Side-chain replacements in a nanobody against ribosomal protein bL17

The target was bacterial large ribosomal subunit protein bL17: MKHGLKQRKLNRTSSHRLALLKNLSISLIKHETITTTTEKAKELRPFIEKLITKAKSDNLSNRKYILSKLFNNKEACQKLFSEISVQQKDRNGGYTRIIKKGNRFGDFAHTSIIQFVK

The starting binder was a 124-residue nanobody: EVQLVESGGGVVQPGRSLRLSCAASGFTISDNSMHWVRQAPGKGLEWIGYIYPIGLTEYNPSLKSLVTISRDDSTNTLYLQMNSLRAEDTAIYYCAKASPTFLAPMRPFNAEYWGKGTLVTVSS

Modelled complex:
């Protein structure tokens, strides 16, 4: 019983983190710049940059992959293929930048802006 | 017009539980991130927790065993369940609507809209 509950708790935490990354990705694609905690911005960067790399090749396989990573959000997927990946066509990675904003409340986590590079 | 109205506050004995409500109008609560925040007499704002549009929650580590955030999308209402209340939980409790581009749970000061608050007094 105790081990089973601990295992399910860890699995929910991993599922929770993935769901958060998908949500942050949709927000970043939609707004092209967002603010979140520095830890979350650092986790988001490799996640979103893999999607941008995939989106450079517009085919059914890559569309299915990207939709699965974006809660089947068709608007975010379309923007990734038609706008964001096109803007990044001459780059091999480094599509995003993270800018630290500092922490004005002492004990709270630091925040950062994450945005697409022009 | 966006409005947030907290209710359910009052005087409660130590050790008891209390559920606060935040009725939202002018926006869909499930499309937005929301905060619960409190302010004890003579102290600054203390972040309690945050709920994302997808329903995931994050809590202040010092409070996470005592509080639960939930919402009812059909009534457009946010809830804060508080258990095992103590005298130090006496505060004005606020709900707040986050900016769609500011997704940092522990930063309620950047919230776009705030309710007027509901007072909770924990005393014998």
């Amino acid at each position: 019983m105790k081990h089973g509950l601990k295992q399910r708790k860890l699995n929910r935490t991993s599922s929770h983190r993935l769901a958060l990354l998908k949500n942050l990705s949709i927000s970043l694609i939609k707004h092209e710049t967002i603010t979140t905690t520095t830890e979350k911005a650092k986790e988001l960067r490799p996640f979103i940059e893999k999607l941008i790399t995939k989106a450079k090749s517009d085919n059914l396989s890559n569309r299915k992959y990207i939709l699965s990573k974006l809660f089947n959000n068709k608007e975010a997927c379309q923007k990734l293929f038609s706008e964001i990946s096109v803007q990044q066509k001459d780059r091999n990675g480094g599509y995003t930048r993270i800018i630290k904003k500092g922490n004005r409340f002492g004990d709270f986590a630091h925040t950062s802006i994450i945005q697409f590079v022009k | 017009e966006v409005q947030l109205v907290e209710s359910g506050g009052g005087v409660v004995q130590p050790g008891r539980s209390l559920r606060l409500s935040c009725a939202a109008s002018g926006f869909t609560i499930s499309d937005n991130s929301m905060h619960w925040v409190r302010q004890a007499p003579g102290k600054g704002l203390e972040w309690i927790g945050y709920i994302y549009p997808i329903g995931l929650t994050e809590y202040n580590p010092s409070l996470k065993s005592l509080v639960t955030i939930s919402r009812d999308d059909s009534t457009n209402t946010l809830y804060l369940q508080m258990n095992s209340l103590r005298a130090e939980d006496t505060a004005i409790y606020y709900c707040a609507k986050a900016s769609p581009t500011f997704l940092a749970p522990m930063r309620p000061f950047n919230a776009e809209y705030w309710g007027k608050g509901t007072l909770v007094t924990v005393s014998s």

The site combined a helical surface of the target, including His16, Ala19, Leu20, Asn23 and Leu24, with a strand running from Thr33 to Thr37. In the starting model, the binder's CDR2 laid Tyr52, Ile54 and Leu56 against the helix. Its CDR3 ran along the strand, where binder Thr101 and Leu103 formed main-chain hydrogen bonds with target Thr35. Numbering is sequential along each chain and follows no antibody scheme.

All structures and binding outcomes here were predicted, and none was measured. Each trial made a replacement in the incumbent, the best design up to that point, and was judged against it.

1. Met106Phe, in CDR3, was predicted to be tolerated, and the starting design remained the incumbent. The methionine had rested against target Phe108, whereas the new ring only grazed it. Aromatic side chains can stack well, but these formed no close pairing in the model.

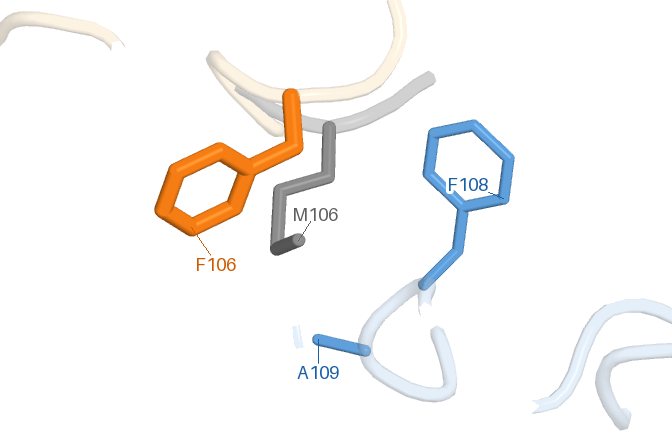
Met106Phe beside target Phe108 and Ala109, with the old side chain in gray, the new one in orange and target residues in blue. Dashes in these pictures mark polar contacts in a single prediction; some don't hold up in repeat predictions, and the text doesn't count them.

2. With Phe109Gly, also in CDR3, the modelled interaction got stronger, and this variant became the incumbent. Neither residue kept a steady contact with the target, so the contacts did not explain the gain. Removing a bulky ring and freeing the backbone may have let the loop settle more comfortably.

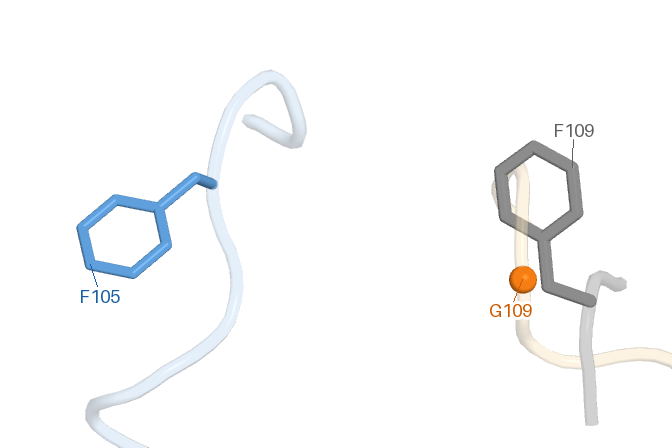
Phe109Gly in the binder, shown with target Phe105.

3. Glu58Tyr, in CDR2, was expected to reduce affinity and was not kept. The glutamate had formed a salt bridge with target Lys40, while the tyrosine found no lasting partner. Losing the negative charge opposite that lysine was the likely cost.

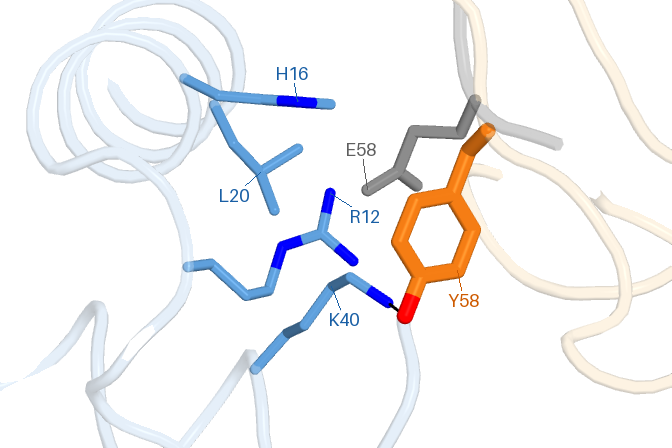
Glu58Tyr with target Arg12, His16, Leu20 and Lys40.

4. Ala104Leu, in CDR3, made the nanobody far less likely to bind, by the model, and the alanine stayed. Its methyl group had fitted against target Thr36, right beside the backbone pairing. The leucine variant could not be placed on the target with any confidence, so crowding by the larger side chain was only an inference.

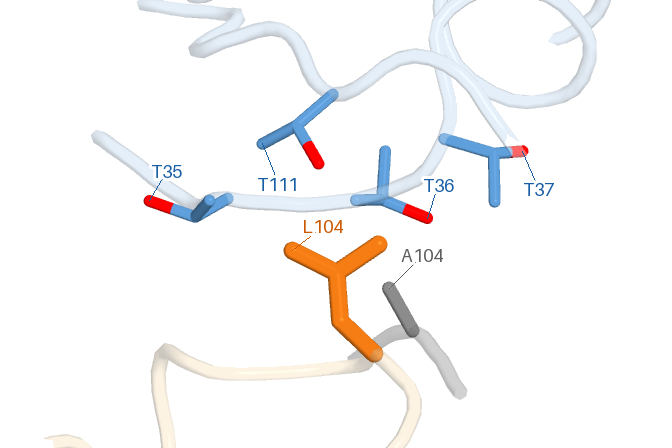
Ala104Leu with target Thr35, Thr36, Thr37 and Thr111.

5. Arg107Ser left the modelled interaction about as strong as before, and the incumbent stood. In the incumbent this CDR3 arginine only brushed target Arg104 and Ala109, and the serine lay against target Phe105 instead. The long, charged side chain apparently contributed little in this background, although it had made hydrogen bonds in the starting model.

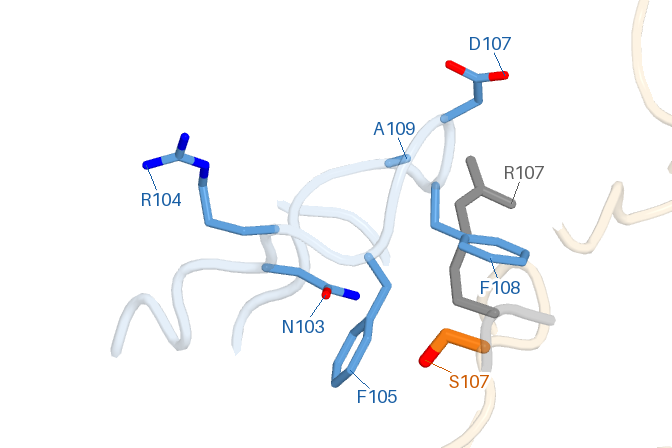
Arg107Ser among target Asn103, Arg104, Phe105, Asp107, Phe108 and Ala109.

6. Leu56Lys, in CDR2, was predicted to be damaging and was dropped. The leucine had covered target Ala19 and Leu20, a small nonpolar patch on the helix. Lysine gave up that packing for glancing contacts with target His16 and Asn23, which suggested that a flexible, charged side chain was a poor match for the patch.

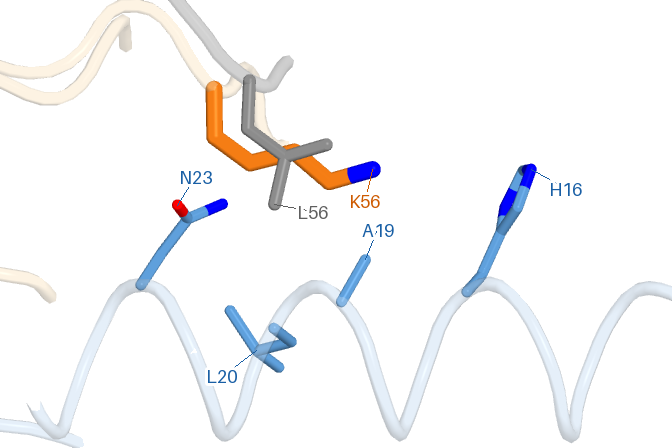
Leu56Lys with target His16, Ala19, Leu20 and Asn23.

7. Pro108Ser was expected to leave affinity essentially unchanged, so the incumbent kept its proline. Neither residue engaged the target consistently from this CDR3 position. The loop did not seem to depend on the backbone restraint that proline provides.

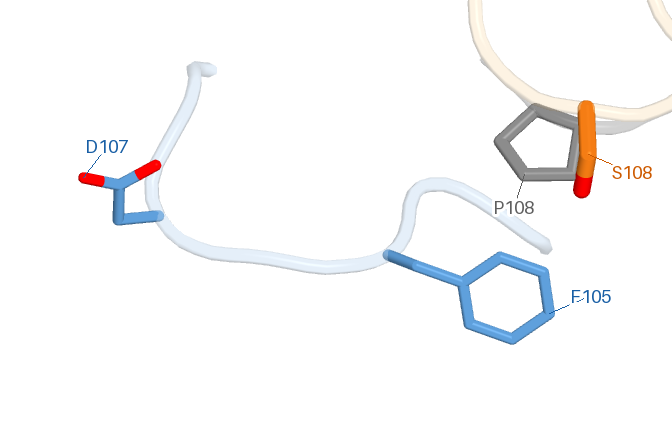
Pro108Ser in the binder, shown with target Phe105 and Asp107.

8. Asn110Arg, further along CDR3, was predicted to be tolerated but was not carried forward. The asparagine had no regular partner, and the arginine just reached target Thr35. Elsewhere, binder Pro105 came to rest on target Ala109, yet these added contacts brought no clear advantage.

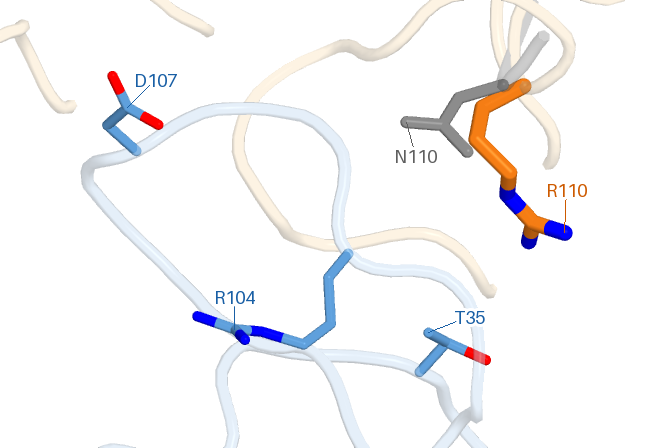
Asn110Arg with target Thr35, Arg104 and Asp107.

9. Pro108Thr gave a design about as likely to bind as the incumbent, by the model, and did not displace it. Like proline and serine, threonine made no persistent contact with the target. Such similar results from differently shaped residues fitted a position outside the working interface.

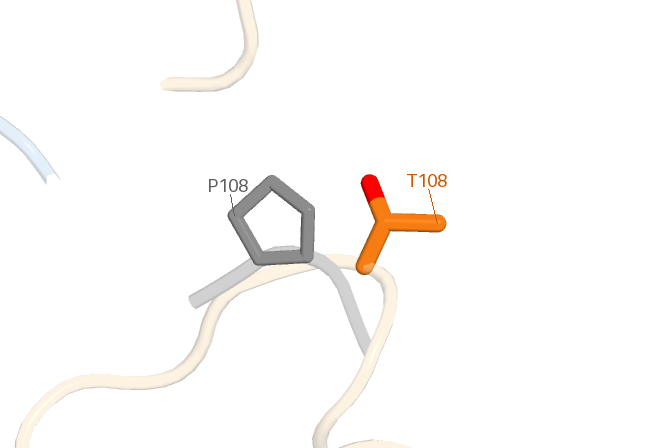
Pro108Thr, with the old binder laid onto the new pose and no target residue near enough to draw.

10. With Ala104Thr the modelled interaction got weaker, and alanine was again retained. Threonine still sat against target Thr36, so no lost contact accounted for the result. Taken with the leucine variant, it suggested a tight space beside the strand, where a modest increase in bulk was costly and a larger one much more so.

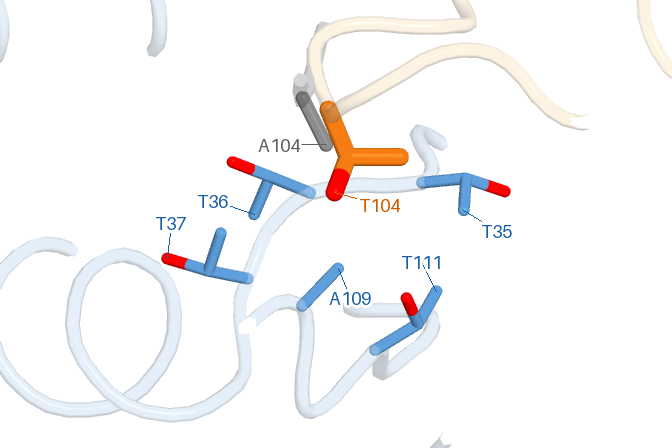
Ala104Thr with target Thr35, Thr36, Thr37, Ala109 and Thr111.

11. Ile54Thr, in CDR2, was expected to enhance affinity, and it joined Phe109Gly in the incumbent. Isoleucine had simply leaned on target Asn23, whereas threonine preserved that contact and added a hydrogen bond to the same residue. Both side chains are beta-branched, so the gain plausibly came from offering the amide a polar partner in a similar shape.

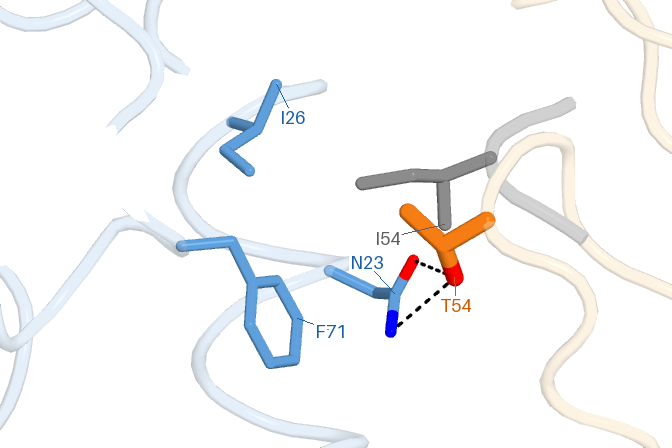
Ile54Thr with target Asn23, Ile26 and Phe71.

12. Pro53Gly, next door in CDR2, was predicted to be advantageous and was added to the incumbent. Proline had made no steady contact and glycine only skimmed target Asn23, but the surrounding contacts shifted. Binder Thr54 traded its packing against target Asn23 for a backbone hydrogen bond to it, and settled against target Phe71. Meanwhile binder Tyr52 lost its packing with target Leu20, as did binder Leu103 with target Ile34. Glycine's backbone freedom may have placed Thr54 well enough to outweigh those losses.

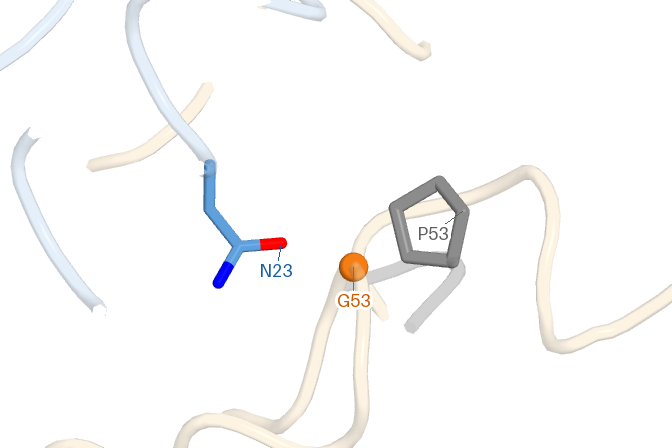
Pro53Gly with target Asn23.

13. Thr101Leu, in CDR3, made the modelled interaction much weaker and was rejected. Leucine preserved both the contact with target His31 and the main-chain hydrogen bond to target Thr35, but lost threonine's packing against target Ile34. That seemed a small difference for so large an effect. Beta-branched residues favor an extended backbone, so threonine may also have supported the pairing with the target strand.

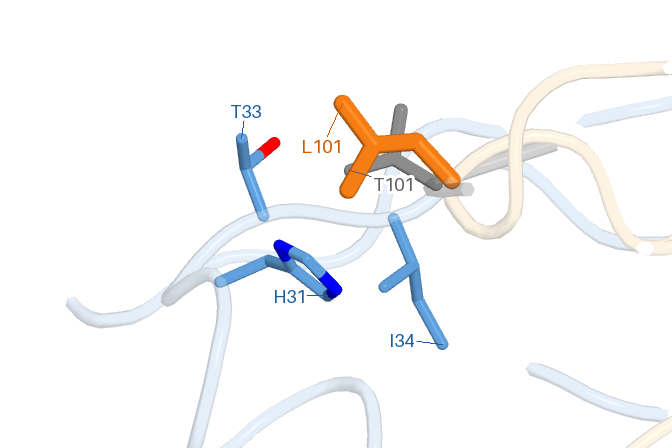
Thr101Leu with target His31, Thr33 and Ile34.

14. Glu58Tyr, now tested with Gly53 and Thr54 in the binder, was expected to reduce affinity sharply, and the incumbent held. Here the glutamate made only light contact with target His16, Leu20 and Lys40, and the tyrosine equally light contact with target Arg12 and Lys40. Binder Leu56 shifted its packing from target His16 to Asn23, while binder Tyr52 lost its own packing against that asparagine. The ring may have disturbed the seating of CDR2 as well as removing a useful charge.

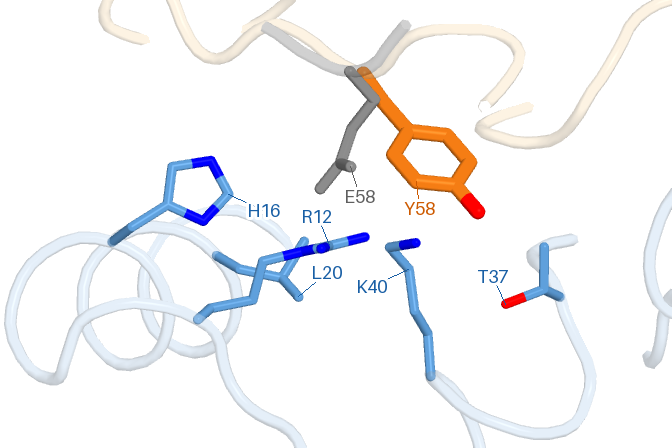
Glu58Tyr with target Arg12, His16, Leu20, Thr37 and Lys40.

15. Glu58Thr left the nanobody less likely to bind, by the model, so the glutamate remained. The shorter, neutral side chain lost the light contacts with target His16, Leu20 and Lys40, and new packing between binder Arg107 and target Phe108 did not compensate. With both a small and a large neutral residue falling short, charge looked important here even without a steady salt bridge.

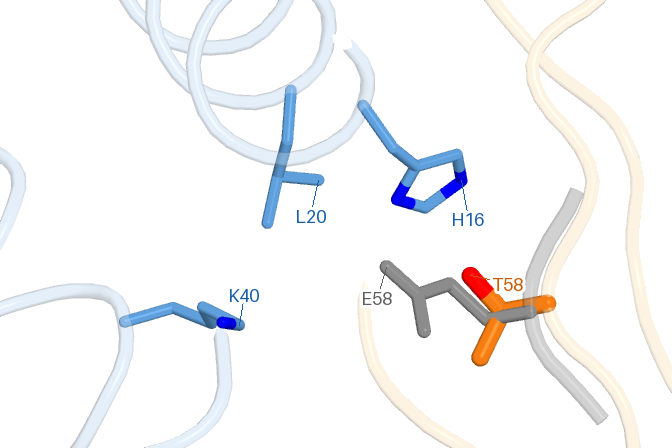
Glu58Thr with target His16, Leu20 and Lys40.

16. Gly53Ser was predicted to be damaging and was not adopted. Serine lost glycine's faint contact with target Asn23. Binder Tyr52 regained its packing against target Leu20, but the backbone hydrogen bond from binder Thr54 to target Asn23 disappeared. That bond had appeared with glycine and with neither proline nor serine, suggesting a loop conformation that glycine adopts most easily.

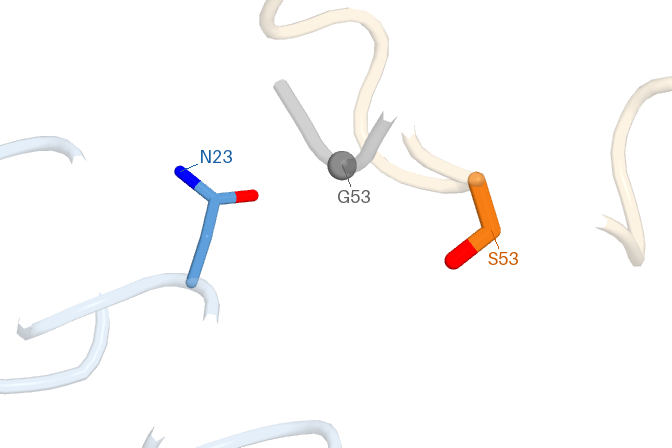
Gly53Ser with target Asn23.

The best design overall carried Pro53Gly+Ile54Thr+Phe109Gly. It was far more likely to bind than the starting design, by the model, and its interface was predicted with confidence.

Its sequence was: EVQLVESGGGVVQPGRSLRLSCAASGFTISDNSMHWVRQAPGKGLEWIGYIYGTGLTEYNPSLKSLVTISRDDSTNTLYLQMNSLRAEDTAIYYCAKASPTFLAPMRPGNAEYWGKGTLVTVSS

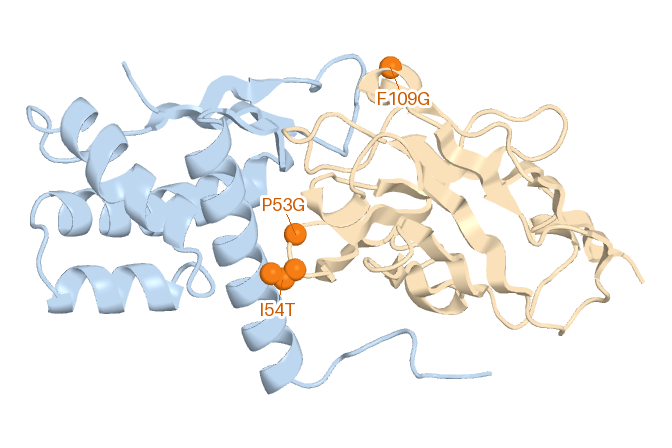
The whole final complex, with the target in pale blue, the binder in pale orange and the side chains that differ from the start as orange spheres.

The predictions favored a binder that held both the strand and the helix of bL17. On the strand side, binder residues 101 to 104 carried the interface. Thr101 and Leu103 paired through their backbones with target Thr35, Phe102 lay against that same threonine, and Leu103 also reached target Leu24. Threonine was strongly preferred to leucine at binder position 101, and the small alanine did best at 104, against target Thr36.

On the helix side, the predictions favored glycine at binder position 53 and a small hydrogen-bonding residue, threonine, at 54 opposite target Asn23. They also favored a nonpolar leucine at 56 over target Ala19 and Leu20, and an acidic residue at 58 near target Lys40. In the final model, binder Tyr52 rested on target Asn23 and Leu24, and binder Thr57 made a backbone hydrogen bond to target His16, though neither position was varied.

Binder positions 106, 107, 108 and 110 were indifferent to the replacements tried, while glycine was preferred to phenylalanine at 109. The changes to avoid, by the model, were extra bulk at 104, leucine at 101, lysine on the nonpolar patch at 56, loss of the acid at 58, and proline or serine in place of glycine at 53.